# Mutating a nanobody against an iron-molybdenum cofactor biosynthesis domain

An arginine on a helix, flanked by leucine and alanine side chains, was the most distinctive residue of the site examined here. The target was a dinitrogenase iron-molybdenum cofactor biosynthesis domain-containing protein from Actinomycetota, and the binder was a nanobody (VHH). All structures and effects on binding were computed, and are best read as plausible estimates, not measurements.

Target sequence: MIIATPIDPEGRSAHSWGKAQWIGVADVRDGSVADWTVHEVRWDESHDAGTHGSHHARVVRFLKEQQIEAVVVDHVGDGMARTLHTMGIPTLQSSPGYAQASVLAALRGHHL

Starting nanobody: QVQLQESGGGLVQAGGSLRLSCVASGRGANLETRVWFRQAPGKERKFVAAIVGDLTSYAESVKGRFTISRDNAKNTVHLQMNSLKPEDTAVYYCHSWPRYTGAEYWGKGTQVTVSS

In silico complex, binder last:
């Protein structure tokens, strides 16, 4: 299962999906994180500088390119929440801490 | 409040093995999450391995060599370290936090030294 979560520069779970500077992508297989990849997406810049349409397009492109199946987030704005719902990508609640552990905790809470 | 205590460090030759333990004690010591970090002299602390319930994650540099496991009866997490290399030399820290609070718990660390 391929899962995205926003992260900070120290690798901890970050608060906001729509304004994330970095996204961690976990490939969780057989009860373990098989792959962990960090992407510098700079959505904080695209959110503030562009139109909502161009920002949303960048986020959608990322989700499709990385084949994201779920997101682990603390906060997501209404527009982004509708976009994720339309794409059939569930949102799972993050917990504070290091992002790989937060992803695993979210998965345990949802019996995946 | 929870206290974390590491043990099992020492000096070992390259290719050798060590088993670290992290015992949690105090009120709330039944922690779902335990994380190992390591810090070489003059370097930042780096992630080594995590266990959340029965789910695990490893840093790429230790995959296939290190195994994290838990003994819930003793509130203890183990890190089995095999095929040790000189670059594994560091102080190893046990870390955890409650799921909902911002509180963080750190052990005092245990030294691992791998000689060539």
């Amino acid at each position: 299962m391929i899962i995205a979560t926003p992260i900070d520069p120290e690798g901890r779970s970050a608060h906001s999906w729509g304004k994330a500077q970095w996204i961690g992508v976990a490939d969780v297989r057989d009860g373990s994180v098989a792959d962990w990849t960090v992407h510098e997406v700079r959505w904080d810049e695209s959110h503030d500088a562009g139109t909502h349409g161009s920002h949303h397009a960048r986020v959608v492109r990322f989700l499709k390119e990385q084949q994201i199946e779920a997101v682990v987030v603390d906060h997501v704005g209404d527009g982004m929440a509708r976009t994720l719902h339309t794409m059939g990508i569930p949102t799972l609640q993050s917990s504070p801490g290091y992002a790989q552990a937060s992803v695993l905790a979210a998965l345990r809470g949802h019996h995946l | 409040q929870v206290q974390l205590q590491e043990s099992g460090g020492g000096l070992v030759q390259a290719g050798g093995s060590l088993r670290l333990s992290c015992v949690a004690s105090g009120r709330g010591a039944n922690l779902e999450t335990r994380v190992w970090f390591r810090q070489a002299p003059g370097k930042e602390r780096k992630f080594v391995a995590a266990i959340v319930g029965d789910l695990t994650s490893y840093a790429e540099s230790v995959k296939g060599r290190f195994t994290i496991s838990r003994d819930n009866a003793k509130n203890t997490v183990h890190l089995q370290m095999n095929s040790l290399k000189p670059e594994d030399t560091a102080v190893y820290y046990c870390h955890s936090w409650p799921r909902y609070t911002g509180a963080e718990y750190w052990g005092k660390g245990t030294q691992v030294t791998v000689s060539s």

Residues were numbered sequentially along each chain, not by an antibody scheme. In the starting model, the binder's CDR2 loop lay against the target's helix at A101, L104, A105 and R108, and hydrogen-bonded to the target segment from G31 to V33. Binder residues F37 and W97 met target Y98. Each candidate was made from, and compared with, the best design so far, called the incumbent. All mutations were in the binder.

## Candidate 1

Predicted binding after E to W at position 32 and S to L at position 57 was much weaker, and the starting design stayed. E32, in CDR1, had formed a salt bridge with target R108, while S57, in CDR2, had rested on target V33 and hydrogen-bonded to target Q100. Neither replacement could offer the same polar interaction, but the variant could not be placed reliably, so the cause remained open.

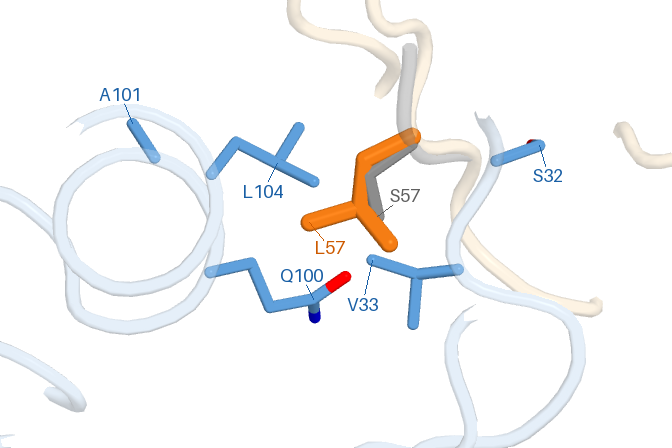
S to L at position 57, overlaid on the earlier pose near target V33 and Q100, with the old side chain gray, the new one orange and target residues blue. Each close-up shows one of several predicted models, with close polar atoms joined by dashes; the text follows the consensus of the predictions, so the two can differ.

## Candidate 2

With L to F at position 55, S to N at position 57 and Y to S at position 58, the modelled grip was far looser, and the candidate was dropped. L55 had nestled against target G31, L104 and R108, whereas Y58 only grazed target S32 and Q100. No dependable pose emerged. Larger side chains at 55 and 57 may have crowded CDR2.

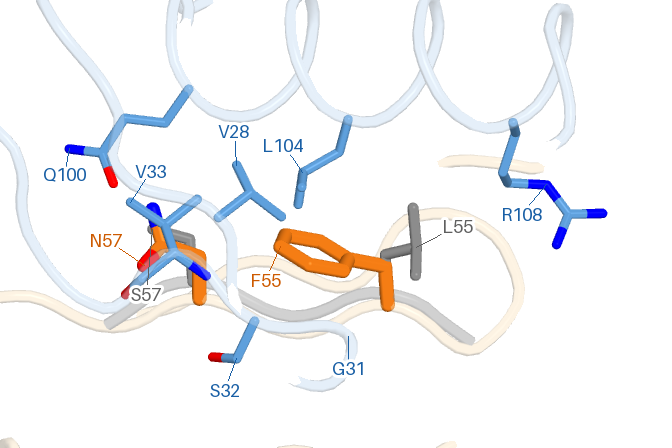
L to F at position 55 and S to N at position 57, overlaid on the earlier pose near target G31, V33, Q100 and L104.

## Candidate 3

For S to L at position 57, H to F at position 95 and W to N at position 97, the binding outlook was likely strongly negative. In CDR3, H95 had only brushed target R12, but W97 had covered target P96, G97, Y98 and A101 and hydrogen-bonded to the P96 backbone. Asparagine could hardly replace that broad ring, although the leucine at 57 was also suspect. The candidate lacked a reliable pose and was discarded.

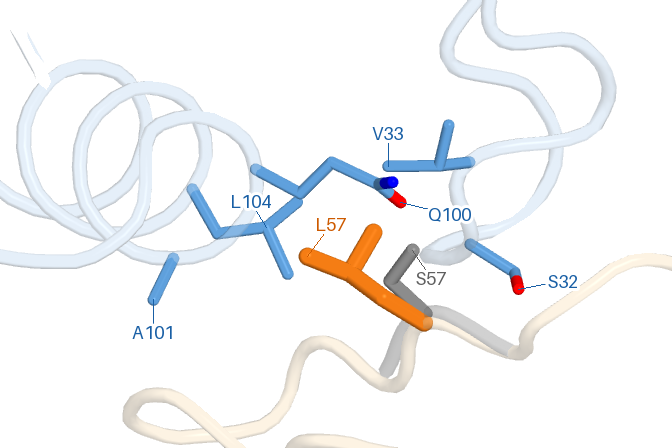
S to L at position 57, overlaid on the earlier pose near target V33, Q100 and A101.

## Candidate 4

G to E at position 53 was a probable improvement on the target and became the incumbent. Glycine had scarcely reached target R108, whereas glutamate lay against it. The added surface, and perhaps the nearby negative charge, apparently outweighed the loss of the salt bridge between binder E32 and that arginine.

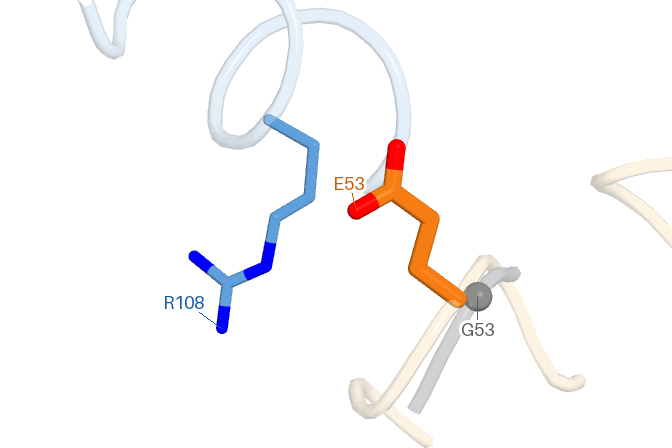
G to E at position 53, with target R108.

## Candidate 5

Predicted binding after Y to G at position 100 was about the same, so the incumbent stayed. This CDR3 tyrosine had made no lasting contact, and glycine only skimmed target H111 and L112. The ring appeared dispensable.

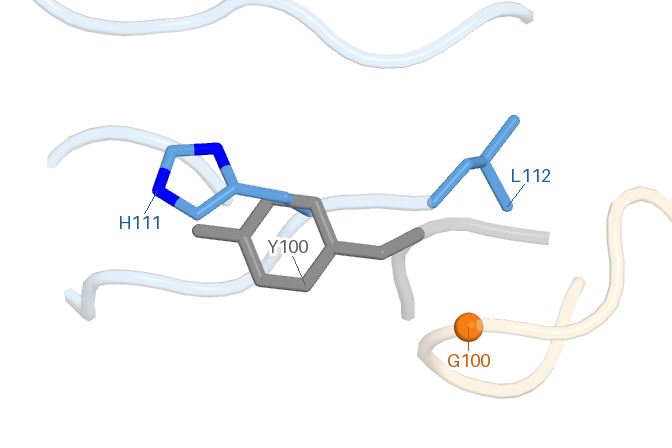
Y to G at position 100 near target H111 and L112, with the old binder overlaid on the new pose.

## Candidate 6

With E to I at position 104, the modelled grip was far looser, and the mutation was rejected. E104, in CDR3, had formed a salt bridge with target R12, which isoleucine could not do. This single change left no trustworthy pose, suggesting that the charge pair helped anchor the nanobody.

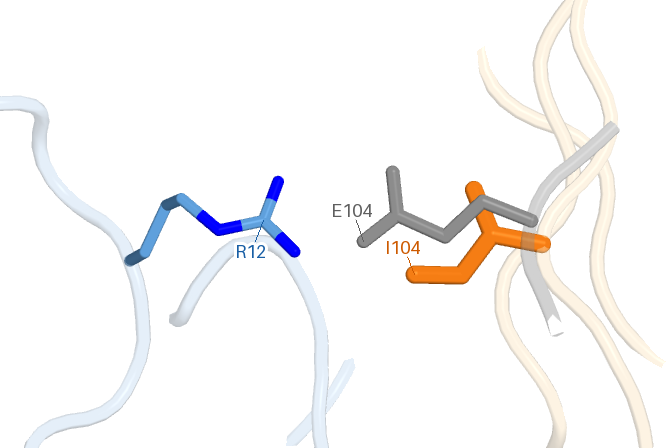
E to I at position 104, overlaid on the earlier pose beside target R12.

## Candidate 7

For T to S at position 56, S to A at position 57 and A to E at position 103, the binding outlook was likely positive, and all three were carried forward. S56 kept the backbone-to-backbone hydrogen bonds with target G31 and V33 but lost those to target S32. A57 rested on target V33 and Q100 without the former hydrogen bond, and position 103 still made no steady contact. Smaller side chains may have let CDR2 settle more closely, although no mutation was isolated.

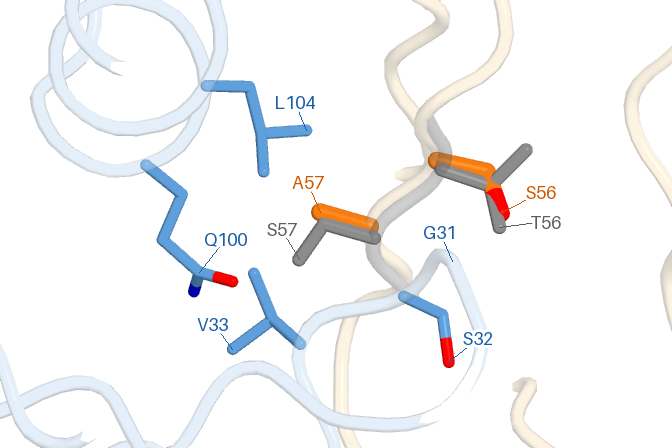
T to S at position 56 and S to A at position 57, with target G31, S32, V33 and Q100.

## Candidate 8

Together, L to F at position 55, R to L at position 99 and E to W at position 104 were a probable severe impairment and were not kept. In the incumbent, L55 also reached target L107, R99 touched and hydrogen-bonded to target H110, and E104 paired with target R12. The variant had no credible pose. Given candidate 6, losing E104 alone could have accounted for this.

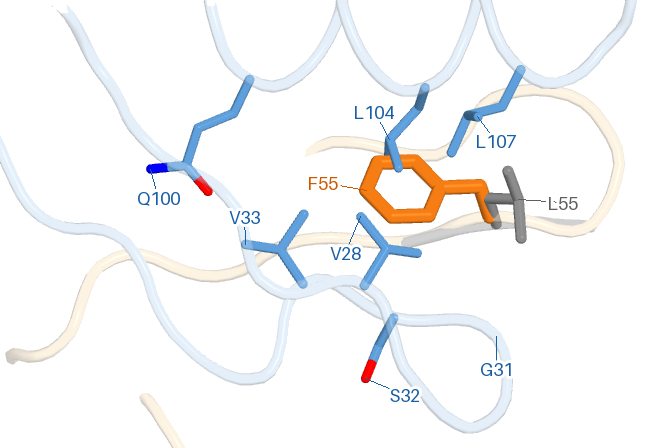
L to F at position 55, overlaid on the earlier pose near target G31, L104 and L107.

## Candidate 9

Predicted binding after L to D at position 55 was much weaker, and the incumbent remained. Leucine had fitted among target G31, L104, L107 and R108, whereas the aspartate variant could not be positioned with confidence. A charge was presumably unwelcome on this largely nonpolar patch, despite the nearby arginine.

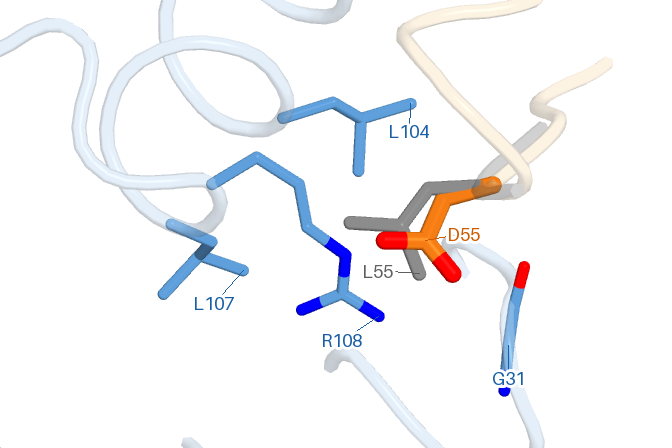
L to D at position 55, overlaid on the earlier pose near target G31, L104, L107 and R108.

## Candidate 10

With L to I at position 55, the modelled grip was far looser, and leucine was retained. Isoleucine offered the same size and similar hydrophobicity to the patch around target L104 and L107, yet gave no reliable pose. Its branch next to the backbone may have fitted poorly, implying that shape mattered as well as nonpolar character.

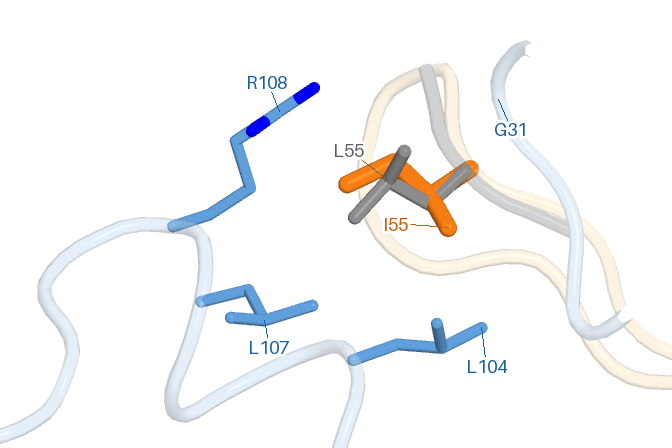
L to I at position 55, overlaid on the earlier pose near target G31, L104, L107 and R108.

## Candidate 11

For T to V at position 33 and P to T at position 98, the binding outlook was likely positive, and the pair entered the incumbent. T33 had grazed target A101, and neither new residue touched the target consistently. Binder V52 also lost contact with target A101, and binder R99 drew back from target H110. The contacts did not explain the gain.

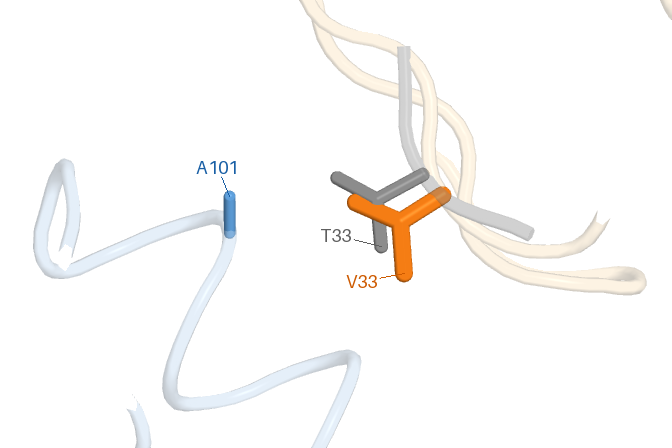
T to V at position 33, with target A101.

## Candidate 12

R to T at position 99 was a probable wash and was not adopted. Arginine by now only brushed target G109 and H110, while the shorter threonine sat against target S95 and H110. The closer contact brought no clear predicted benefit.

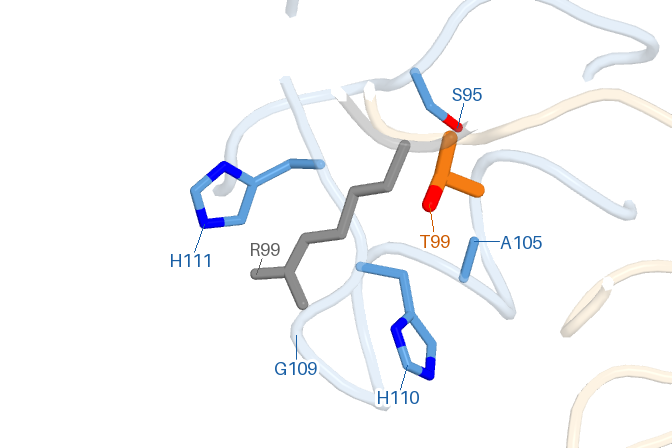
R to T at position 99, with target S95, G109 and H110.

## Candidate 13

Predicted binding after D to H at position 54 was much weaker, and the mutation was dropped. D54, in CDR2, had formed a salt bridge with target R108, whereas histidine merely grazed target G31. Binder L55 lost contact with the arginine, and binder R99 brought a like charge close to it. Binder E32 regained its salt bridge with R108, apparently without compensating.

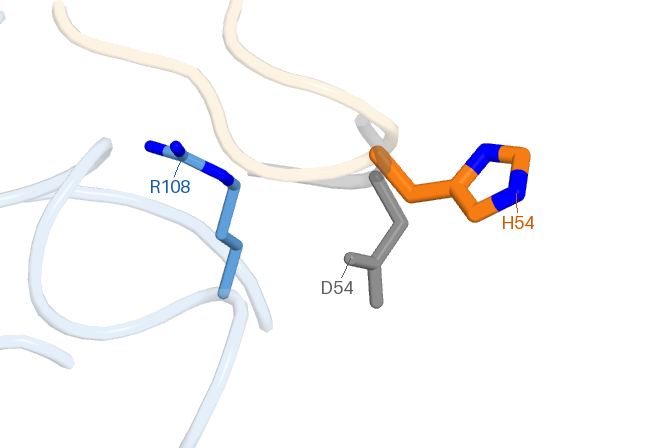
D to H at position 54, with target R108.

## Candidate 14

With E to Q at position 53, L to W at position 55 and Y to R at position 58, the modelled grip was far looser, and the incumbent stood. E53 had lain against target R108, and Y58 had hardly reached target Q100. No pose was dependable. Bulky tryptophan in leucine's place against the target helix was a plausible cause, though not an isolated one.

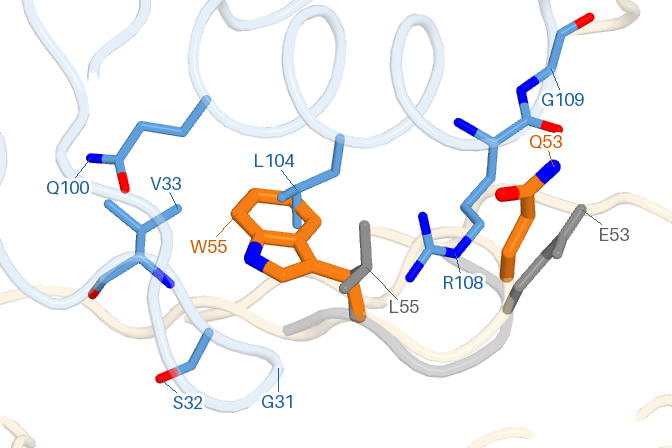
L to W at position 55 and E to Q at position 53, overlaid on the earlier pose near target G31, L104 and R108.

## Candidate 15

For E to Y at position 32, R to T at position 99 and Y to S at position 100, the binding outlook was likely positive, and the candidate became the incumbent. Where E32 had made no steady contact, Y32 leaned on target H110. T99 met target S95 and H110 and made a backbone-to-backbone hydrogen bond with target L112, while S100 skimmed target H111 and L112. Binder V52 recovered its contact with target A101.

Threonine at 99 alone had been neutral, as had removing the ring at 100. The gain may therefore have come from Y32 or from the combination.

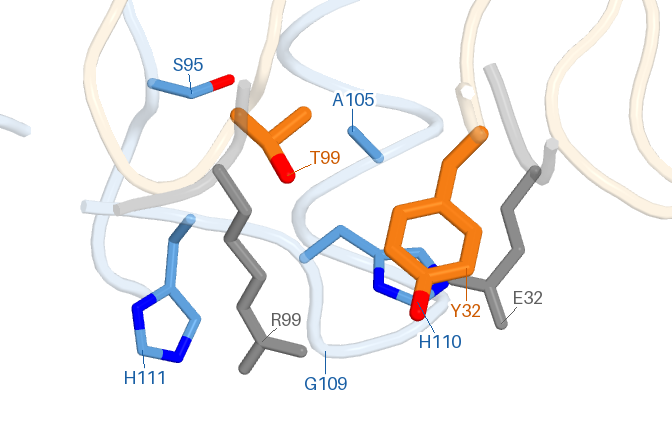
R to T at position 99 and E to Y at position 32, with target S95 and H110.

## Candidate 16

D to N at position 54 was a probable impairment and was rejected. The salt bridge with target R108 became a hydrogen bond, and binder E53 took up a salt bridge with that arginine. Binder L55 lost target L107, and binder T99 lost its backbone bond to target L112. Asparagine preserved aspartate's shape, so the missing charge was the likely cause.

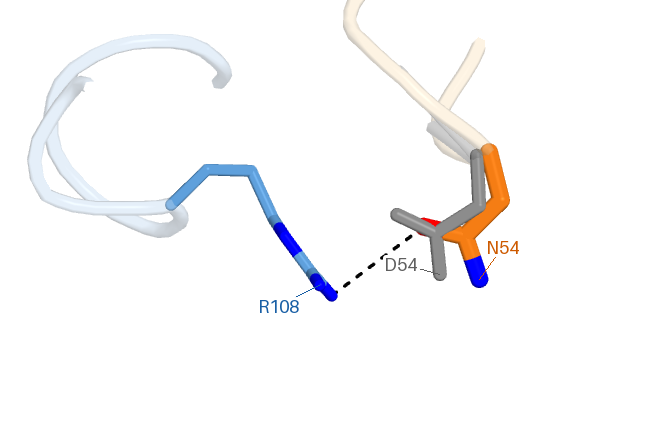
D to N at position 54, with target R108.

## Candidate 17

Predicted binding after D to Y at position 54 and T to D at position 99 was much weaker, and neither was kept. The nanobody adopted a different pose. Y54 made no lasting contact, and D99 left target S95, H110 and L112 to touch and hydrogen-bond with target H56. Losing the salt bridge to target R108 may have contributed to the shift.

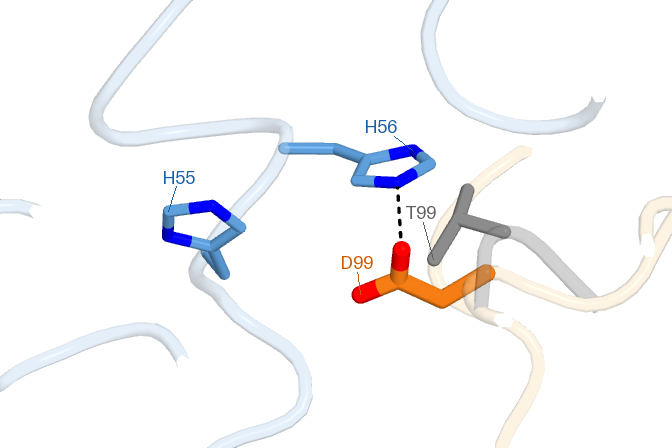
T to D at position 99 near target H55 and H56, with the old binder overlaid on the new pose.

## Candidate 18

With Y to F at position 32 and V to I at position 52, the modelled grip was far looser, and the incumbent remained. F32 still touched target H110, and I52, like valine, lay on target A101, L104 and A105. These unchanged contacts did not explain the loss. Either the missing hydroxyl or extra bulk against the helix could have mattered.

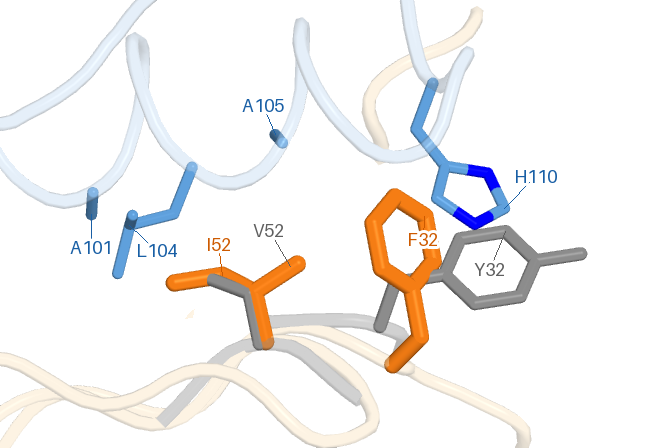
V to I at position 52 and Y to F at position 32, with target A101, L104, A105 and H110.

## Candidate 19

For V to I at position 35, E to W at position 53 and D to G at position 54, the binding outlook was likely strongly negative, and the candidate was discarded. V35 had only grazed target A101, but E53 had lain against target R108 and H110 and hydrogen-bonded to the latter. The variant gave no reliable pose, plausibly because both acidic residues facing R108 were gone.

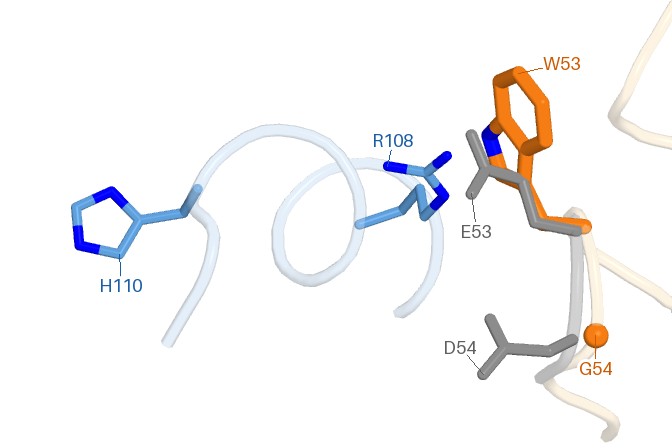
E to W at position 53 and D to G at position 54, overlaid on the earlier pose near target R108 and H110.

## The final design

Candidate 15 was the best overall and incorporated the mutations of candidates 4, 7 and 11. Its interface was modelled with confidence, and its predicted binding was far better than that of the starting nanobody.

Final sequence: QVQLQESGGGLVQAGGSLRLSCVASGRGANLYVRVWFRQAPGKERKFVAAIVEDLSAYAESVKGRFTISRDNAKNTVHLQMNSLKPEDTAVYYCHSWTTSTGEEYWGKGTQVTVSS

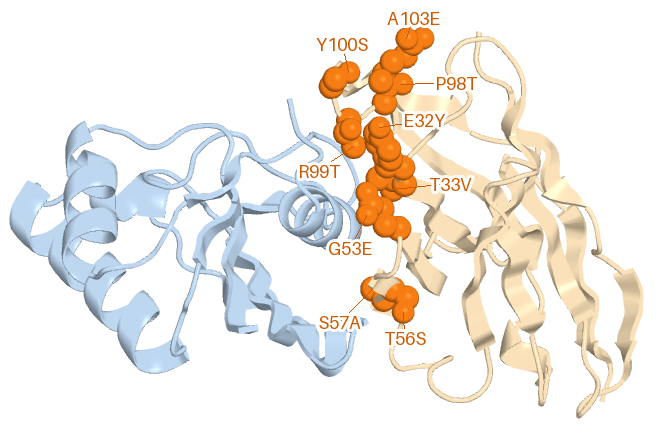
The final complex, with the target pale blue, the binder pale orange and side chains that differed from the start as orange spheres.

## What the predictions favored

The predictions favored acidic partners for two target arginines: binder D54, supported by E53, at R108, and binder E104 at R12. Between these charges, they favored leucine specifically at binder position 55, against target L104 and L107. Binder V52 rested on the same helix, and binder F37, F47 and W97 supplied aromatic contacts with target Y98, although none of these four was varied alone.

Small residues at binder positions 56 and 57 suited the backbone pairing with target G31 and V33, while binder Y32 and T99 engaged target H110. Both preferences rested on grouped mutations. Binder position 100 needed no large side chain.

The clearest changes to avoid were removing the negative charge at binder position 54 or 104 and replacing L55, even with isoleucine. Extra bulk at position 52 or 57 appeared only in candidates with much weaker predicted binding, though always alongside other mutations.